The target is a cyclic nucleotide-binding domain-containing protein from the SAR116 cluster.

Target sequence: MNYDFEKLAANFSRRFLKAGDVLFREGDTNGDGYIIETGELELIRNEGDTKIRTAVLGEGEVLGVWKILFANNARYFTAKTTVKTAVIVIPEAHLQAMLDQADPFLLHCFRKWLDVSRQYMKGSSSK

Starting minibinder sequence: SVMERVFIKSEQYFFQMLRSKDEAARKETLSKFKSFLESELKELKENGGSEDEIEFLEEMISDLN

Here is the predicted structure of the unmutated complex.
Amino acid sequence: MNYDFEKLAANFSRRFLKAGDVLFREGDTNGDGYIIETGELELIRNEGDTKIRTAVLGEGEVLGVWKILFANNARYFTAKTTVKTAVIVIPEAHLQAMLDQADPFLLHCFRKWLDVSRQYMKGSSSK
Amino acid sequence: SVMERVFIKSEQYFFQMLRSKDEAARKETLSKFKSFLESELKELKENGGSEDEIEFLEEMISDLN
Repeated sequence: MNYDFEKLAANFSRRFLKAGDVLFREGDTNGDGYIIETGELELIRNEGDTKIRTAVLGEGEVLGVWKILFANNARYFTAKTTVKTAVIVIPEAHLQAMLDQADPFLLHCFRKWLDVSRQYMKGSSSK
Repeated sequence: SVMERVFIKSEQYFFQMLRSKDEAARKETLSKFKSFLESELKELKENGGSEDEIEFLEEMISDLN
């Protein structure tokens, strides 16, 4: 996806992270979303004492926005940078406002699809 | 894997849907997402993906019609 990061930064804040920094942790209850402007993050889930890498996200990709679809509020993954990274921060309140204006049928579909998709990501790592 | 790509793209298209300001933009976004899913479904079938994974992608595509 191509985003206009100058316009995004005019309306939202940037956050700068060093390699190895944690953007959010599994279990966190804050629901900010993020767009990767530069750099790279990995999504990690803990299974006991074992860390399982689920995905790697790069420039122009979005993360953390699925959380607002579910009642439990908890992050399912830890997002950790692999290199120096800059993200655009989309506040949870802004995401909630966008959600409130969305087509209810489409929200139902995405909620269903995400729930099943998480099972495949979780199930793969349960081995 | 196909399921990893589907998970990542679903979040991307979800955010695009949230950002959409009119029905034409939403329809275009959904059309692109459907095309992506059809391509991934073909990949699953050609590479012997599980019946459950194939059924899931088929359900997603059907939901978009």

Every structure and effect on binding described here comes from computation, not experiment.

## Trial 1

Problem: Is weaker binding predicted with E11I and F14L in the binder's first helix?

Solution: No, comparable binding is predicted, and the starting design remains the parent sequence. Ile11 gives up Glu11's hydrogen bonds to the backbone of target Gly64 and Val65, while the smaller Leu14 loses Val65 and Leu69. New contacts from binder Phe7 and Ser10 may compensate.

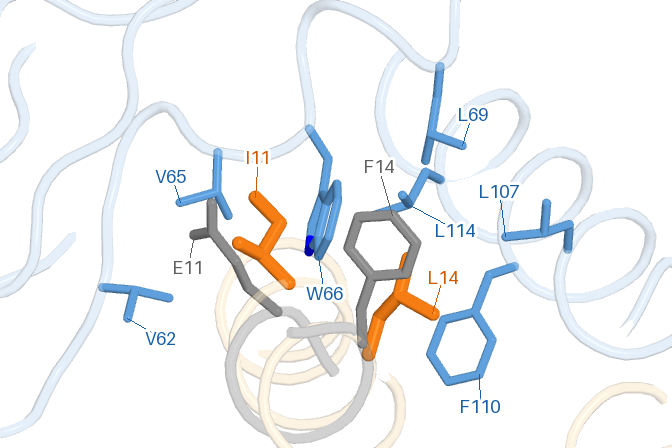
E11I and F14L with target Val65, Trp66, Leu69 and Phe110; old side chains are gray, new ones orange and target residues blue. Each close-up shows one of several predicted models, with close polar atoms joined by dashes; a bond that most other predictions lack is treated as absent in the text.

## Trial 2

Problem: Do F7A and F14L, both in helix 1, undermine the parent sequence's predicted binding?

Solution: No, the variant is predicted to keep pace, and is not adopted. Phe7 lies against target Trp66, Phe77, Leu114, Ser117 and Met121, whereas Ala7 keeps Met121 and makes a backbone hydrogen bond to Trp66. Leu14 holds Leu69 and Phe110. The contacts do not explain why shedding two rings costs so little.

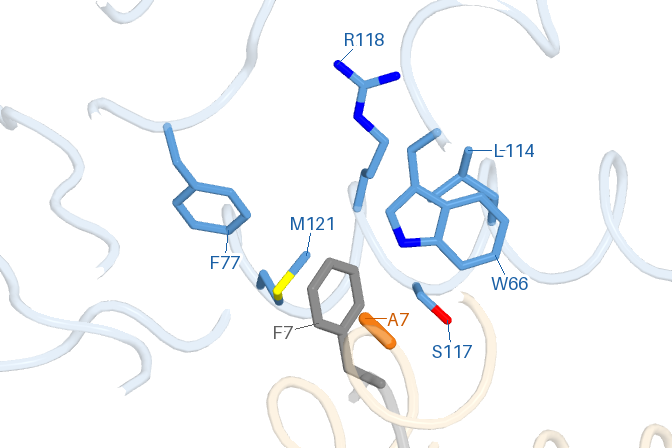
F7A with target Trp66, Phe77, Leu114 and Met121.

## Trial 3

Problem: Suppose someone swapped E4Y and Q12E into helix 1. Would that be an upgrade?

Solution: No, the prediction is more of a wash, so the parent sequence stays. Tyr4 adds target Phe77 and a hydrogen bond to the Met121 backbone. Glu12 trades Gln12's hydrogen bond to the Val62 backbone for one to Tyr3.

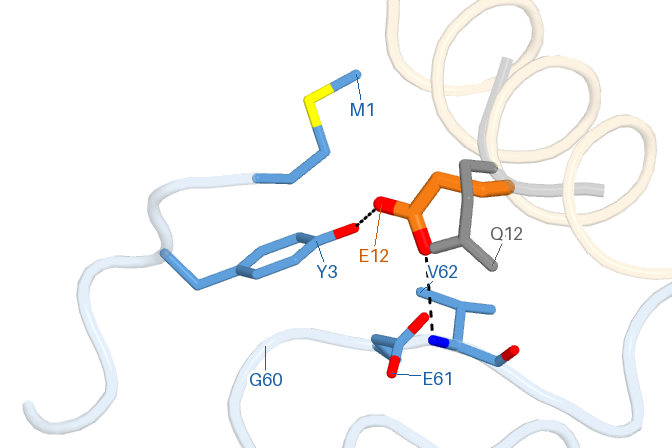
Q12E with target Met1, Tyr3, Glu61 and Val62.

## Trial 4

Problem: Would I8F and F15Q, in helix 1, be expected to weaken binding?

Solution: Yes, far weaker binding is predicted, and both are dropped. Phe15 fills a largely hydrophobic target pocket of Tyr3, Ile35, Val62, Val65, Ile90, Leu95 and Met98, where polar Gln15 reaches only the valines. That probably outweighs Phe8's spread from target Ala55 to Leu43, Thr54 and Phe77, though neither replacement is tested alone.

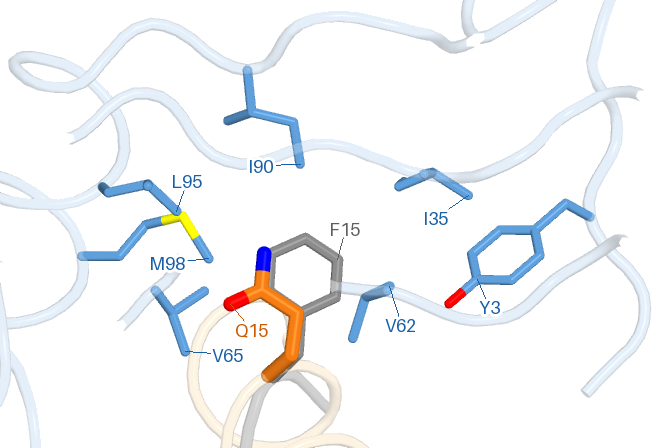
F15Q with target Tyr3, Ile35, Val62, Val65, Leu95 and Met98.

## Trial 5

Problem: Do M3F in helix 1 and M60I in helix 3 undermine modelled binding?

Solution: No, predicted binding holds level, and the parent sequence stands. Phe3 extends Met3's contact with target Tyr120 to Val116 and Ser117, and Ile60 still meets Trp113. Binder Phe56 loses Trp113, perhaps offsetting the gain.

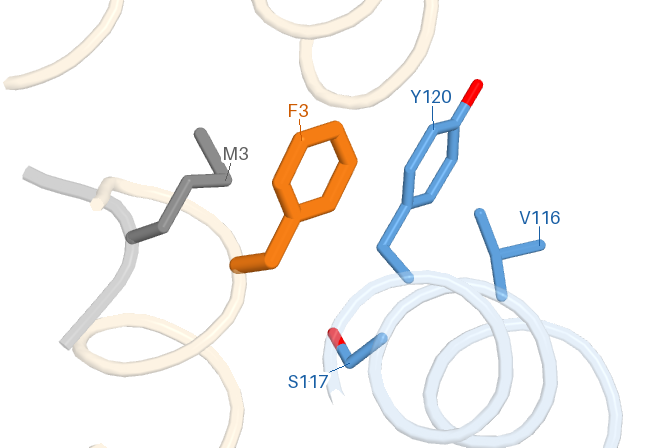
M3F with target Val116, Ser117 and Tyr120, the old binder overlaid on the new pose.

## Trial 6

Problem: Would swapping E4L and S10V into helix 1 be an upgrade?

Solution: No, it is computed to be about even, and neither is kept. Leu4 retains target Thr54 but exchanges Met121 for Ala55. Val10 meets Phe110 and Leu114 instead of Trp66. The hydrophobic side chains seem to relocate contacts with no net benefit.

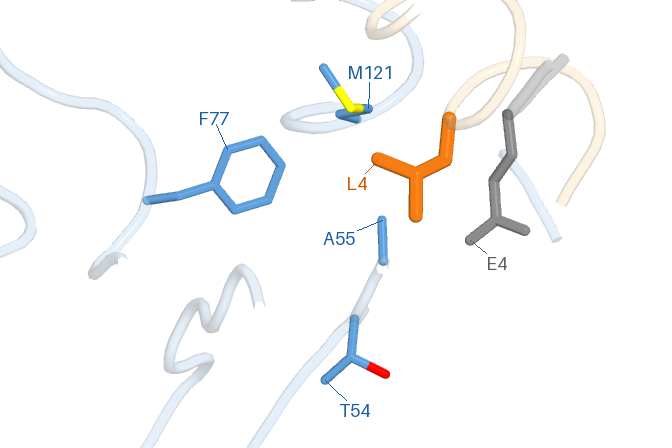
E4L with target Thr54, Ala55 and Met121.

## Trial 7

Problem: Would one anticipate poorer predicted binding with M3F and Q12N in helix 1?

Solution: No, similar binding is expected, leaving the parent sequence unchanged. Phe3 again spans target Val116, Ser117 and Tyr120. The shorter Asn12 loses Glu61, but its amide preserves the hydrogen bond to the Val62 backbone.

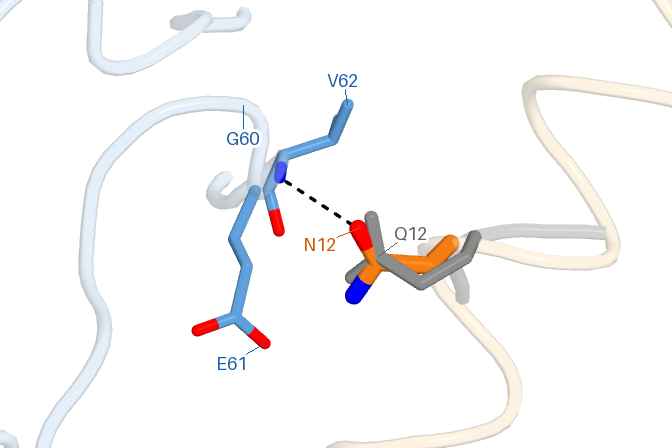
Q12N with target Gly60, Glu61 and Val62.

## Trial 8

Problem: Do M3F and E4K, near the start of helix 1, undermine what the parent sequence does well?

Solution: No, they are predicted to build on it, and this variant becomes the parent sequence. Phe3 still meets target Tyr120, and Lys4 still meets Thr54 and Met121, while binder Phe7 gains Arg118 and Ile8 gains Phe77. M3F brought no gain with other partners, so the charge reversal may matter, although Lys4 forms no salt bridge and is not tested alone.

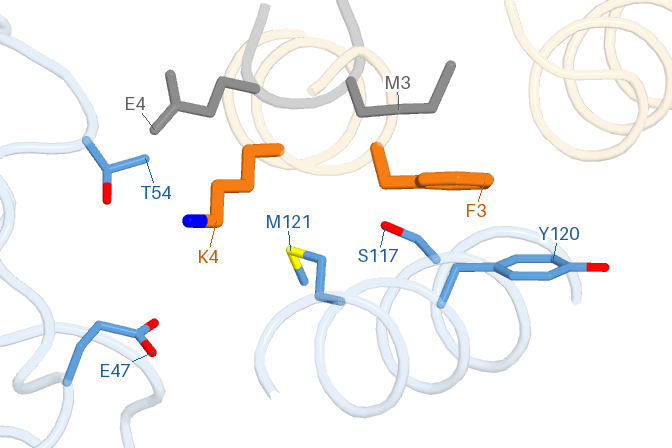
E4K and M3F with target Glu47, Thr54, Tyr120 and Met121, the old binder overlaid on the new pose.

## Trial 9

Problem: Suppose F3V and R19L went in at opposite ends of helix 1. Would that be an upgrade?

Solution: No, it is a predicted downgrade and is discarded. Val3 keeps target Tyr120 and adds Ser117, and Leu19 touches Tyr3 and Met98 just as Arg19 does. The contacts offer no explanation, though losing a ring or a charge could matter.

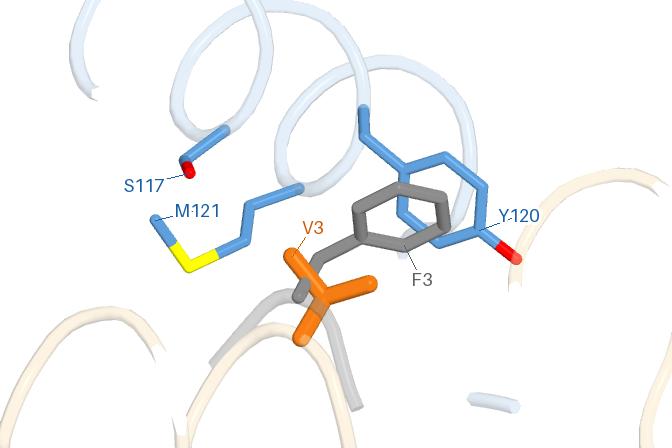
F3V with target Ser117, Tyr120 and Met121.

## Trial 10

Problem: Would F3T in helix 1 and M60K in helix 3 be expected to weaken binding?

Solution: Yes, much weaker binding is predicted, so the parent sequence stays. Thr3 keeps target Tyr120 and adds Met121; Lys60 keeps Trp113 and adds Val116. However, binder Phe14, Phe33 and Phe56 lose Leu107, Phe110 and Trp113, respectively. Polar and charged side chains may disturb the packing along this largely hydrophobic target helix.

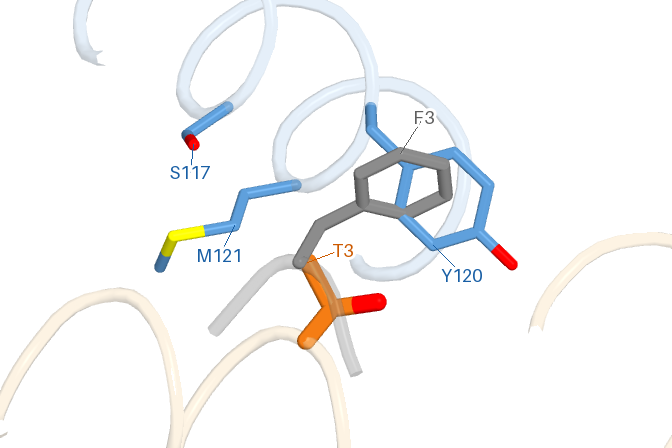
F3T with target Ser117, Tyr120 and Met121.

## Trial 11

Problem: Do K4E and S10L, in helix 1, undermine computed binding?

Solution: Yes, severely in the prediction, and both are rejected. The restored Glu4 forms a salt bridge with target Arg45. Leu10 leaves Trp66 for Phe110, Trp113 and Leu114, while binder Phe14 loses Leu107 and Phe33 loses Phe110. Leucine may crowd a site that tolerated valine, but removing Lys4 may also contribute.

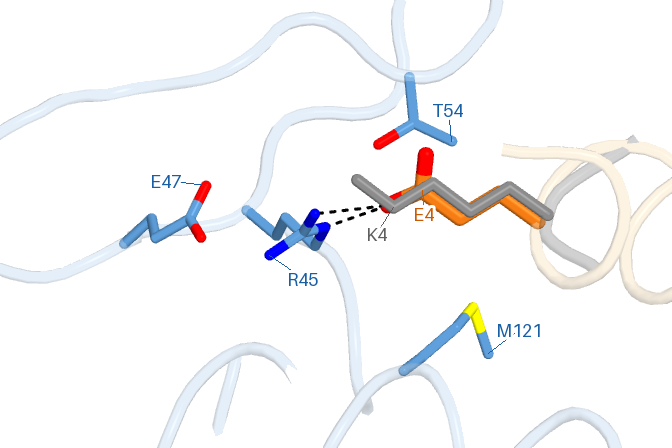
K4E with target Arg45, Glu47, Thr54 and Met121.

## Trial 12

Problem: Would F15M in helix 1 with F56H in helix 3 be an upgrade?

Solution: No, a downgrade is predicted, and neither carries forward. Met15 reaches only Val62 and Met98 in the target pocket that Phe15 fills. His56 hydrogen-bonds to Tyr120 but loses Trp113 and Ser117. The new polar contact apparently cannot repay the lost packing.

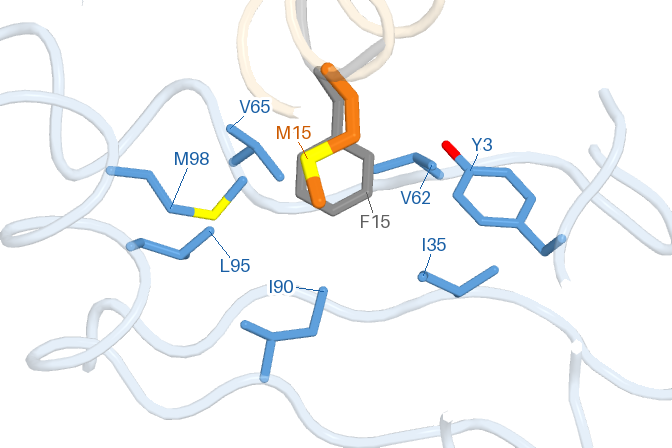
F15M with target Ile35, Val62, Val65, Leu95 and Met98.

## Trial 13

Problem: Would weaker binding be predicted if F15M were paired with F56M instead?

Solution: Yes, weaker binding is predicted, and the parent sequence stands. Met15 touches only target Val62, Val65 and Leu95, and Met56 keeps Val116 but loses Trp113 and Ser117. Flexible methionine seems a poor substitute for a flat ring at one or both sites, despite being hydrophobic.

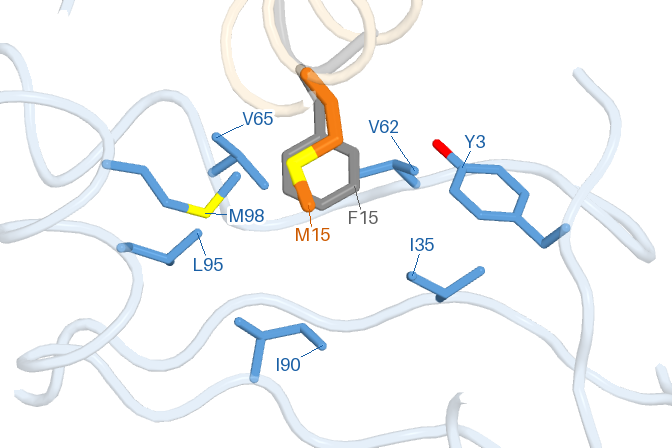
F15M with target Tyr3, Val62, Val65, Ile90 and Leu95.

## Trial 14

Problem: Do F15W in helix 1 and D63E in helix 3 undermine predicted binding?

Solution: Yes, the computed loss is large, and both are dropped. Trp15 keeps most of the pocket contacts and hydrogen-bonds to target Tyr3, but its bulk may shift the binder, whose Leu30 loses Leu106. The longer Glu63 preserves Asp63's salt bridge to target Lys112 but loses both packing and hydrogen bonding with Trp113. Either replacement could be responsible.

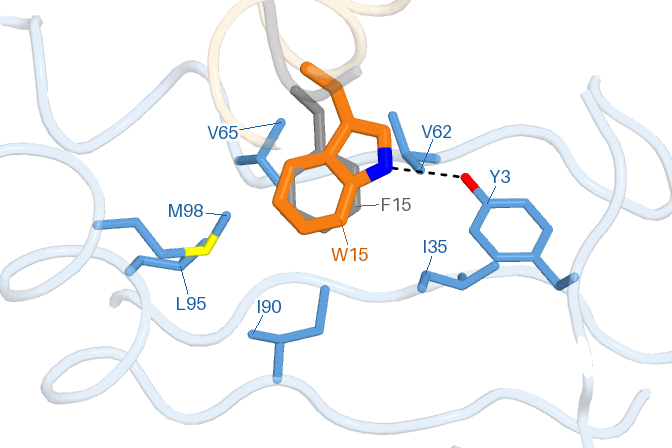
F15W with target Tyr3, Ile35, Val62, Ile90, Leu95 and Met98.

## Trial 15

Problem: Suppose someone swapped F14H and M17I into helix 1. Would that be an upgrade?

Solution: No, it is a steep predicted downgrade and is set aside. His14 keeps target Phe110 and gains Trp113 but abandons Val65, Trp66, Leu69 and Leu107, while Ile17 loses Leu106. Since leucine was tolerated at position 14, histidine's polarity may suit this greasy patch poorly, though Ile17 could share the cost.

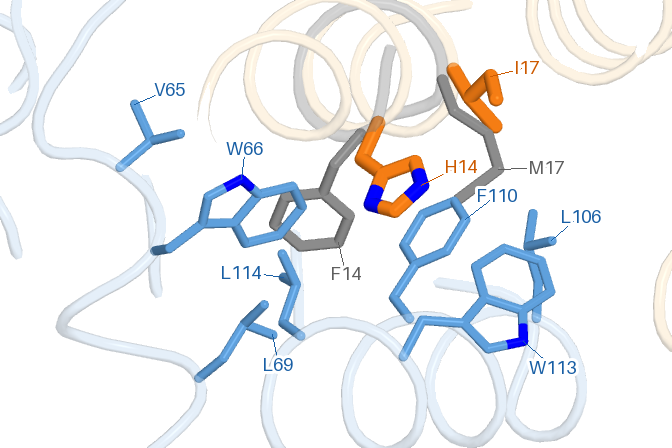
F14H and M17I with target Val65, Trp66, Leu69, Leu106, Phe110 and Trp113.

## Trial 16

Problem: Would L18P in helix 1 and F56M in helix 3 be expected to weaken binding?

Solution: Yes, far weaker binding is predicted, and the parent sequence stays. Leu18 rests on target Met98 and Phe56 on Trp113, Val116 and Ser117, but the variant cannot be placed reliably enough to compare contacts. Proline lacks the backbone NH that a helix needs, so it may disrupt helix 1.

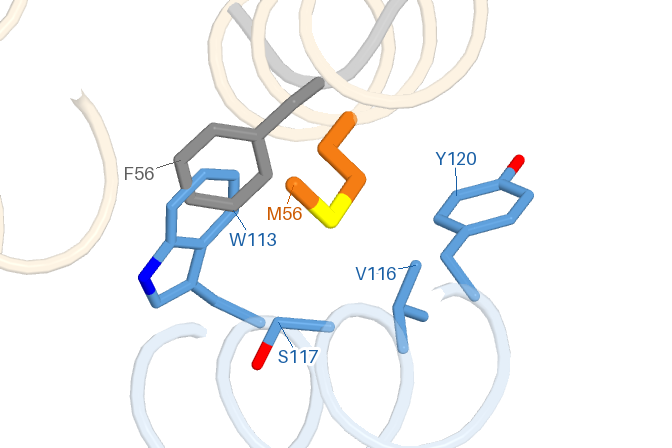
F56M with target Trp113, Val116, Ser117 and Tyr120.

## Trial 17

Problem: Do I8M in helix 1 and D63L in helix 3 undermine modelled binding?

Solution: Yes, they are predicted to undermine it heavily, and the pair is rejected. Met8 adds target Leu43 and Leu57 to Ile8's contacts with Ala55 and Phe77. Leu63 lies against Lys112, Trp113 and Val116 but cannot make Asp63's salt bridge or hydrogen bond, a plausible source of the loss.

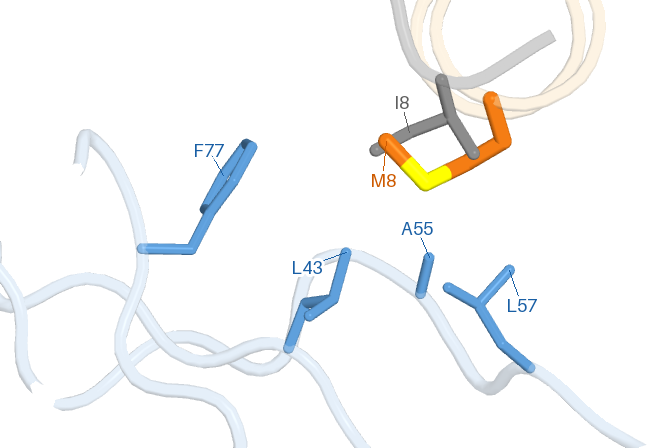
I8M with target Leu43, Ala55, Leu57 and Phe77.

## Trial 18

Problem: Would I8M with M17Y, both in helix 1, be an upgrade?

Solution: Yes, an upgrade is predicted, and this variant becomes the parent sequence. Met8 trades target Phe77 for Leu43. Tyr17 keeps Leu106 and gives up Phe110, but reaches a target loop, touching Ala102 and hydrogen-bonding to the Asp103 backbone through a hydroxyl that methionine lacks. Neither replacement is isolated, but Met8's presence here points to D63L as the liability in trial 17.

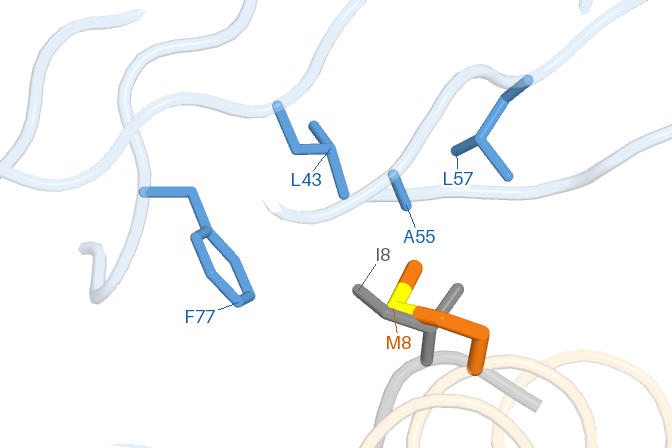
I8M with target Leu43, Ala55, Leu57 and Phe77.

## Trial 19

Problem: Is weaker binding predicted with S10A and Q16A in helix 1?

Solution: No, comparable binding is expected, and the parent sequence is retained. Ala10 loses target Trp66 and only grazes Phe110. Ala16 gives up Gln16's hydrogen bond to Tyr3 and touches Met1. Neither polar side chain appears essential.

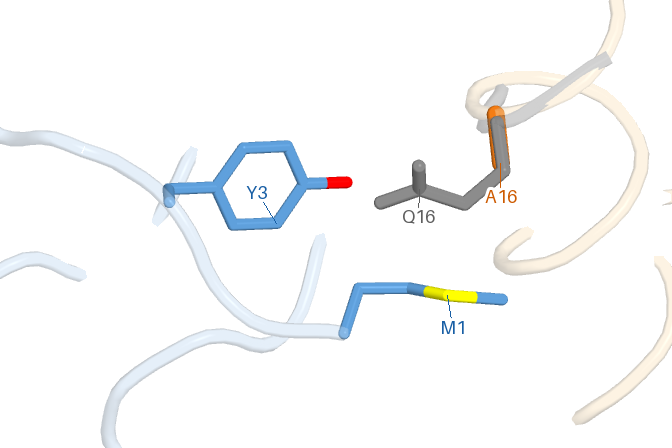
Q16A with target Met1 and Tyr3.

## The final design

The best design comes from trial 18 and carries M3F, E4K, I8M and M17Y. It is predicted to bind far better than the starting design, with a confidently modelled interface.

Final sequence: SVFKRVFMKSEQYFFQYLRSKDEAARKETLSKFKSFLESELKELKENGGSEDEIEFLEEMISDLN

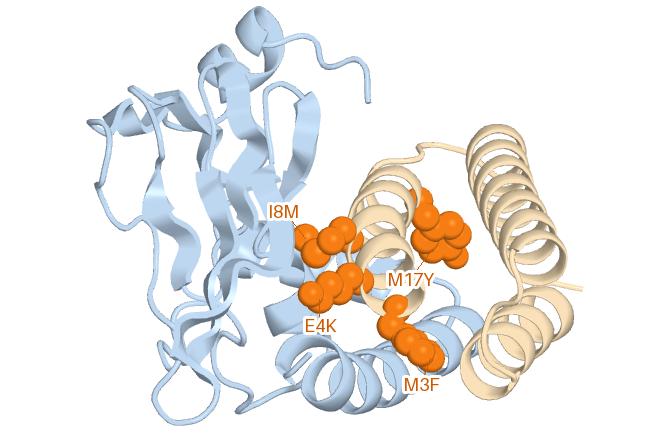
The final complex, with the target pale blue, the binder pale orange and side chains that differ from the start as orange spheres.

## What this target wants

The predictions favor a hydrophobic face on helix 1, with Phe15 filling the target pocket around Val62, Val65 and Met98. Every variant with glutamine, methionine or tryptophan there fares worse. Binder position 14 appears to need a nonpolar side chain, phenylalanine or leucine, against target Phe110. Phe3 with Lys4, and Met8 with Tyr17, are favored as pairs.

On helix 3, the predictions favor Phe56 and a hydrophobic residue at 60 against target Trp113, with Asp63 bonding to both Lys112 and Trp113. Binder positions 7, 11, 12 and 16 tolerate the replacements tried, and position 10 accepts serine, alanine or valine.

Because replacements come in pairs, the cautions are inferences: avoid proline within helix 1, valine or threonine at 3, leucine at 10, histidine at 14, lysine at 60, and exchanging Phe15, Phe56 or Asp63.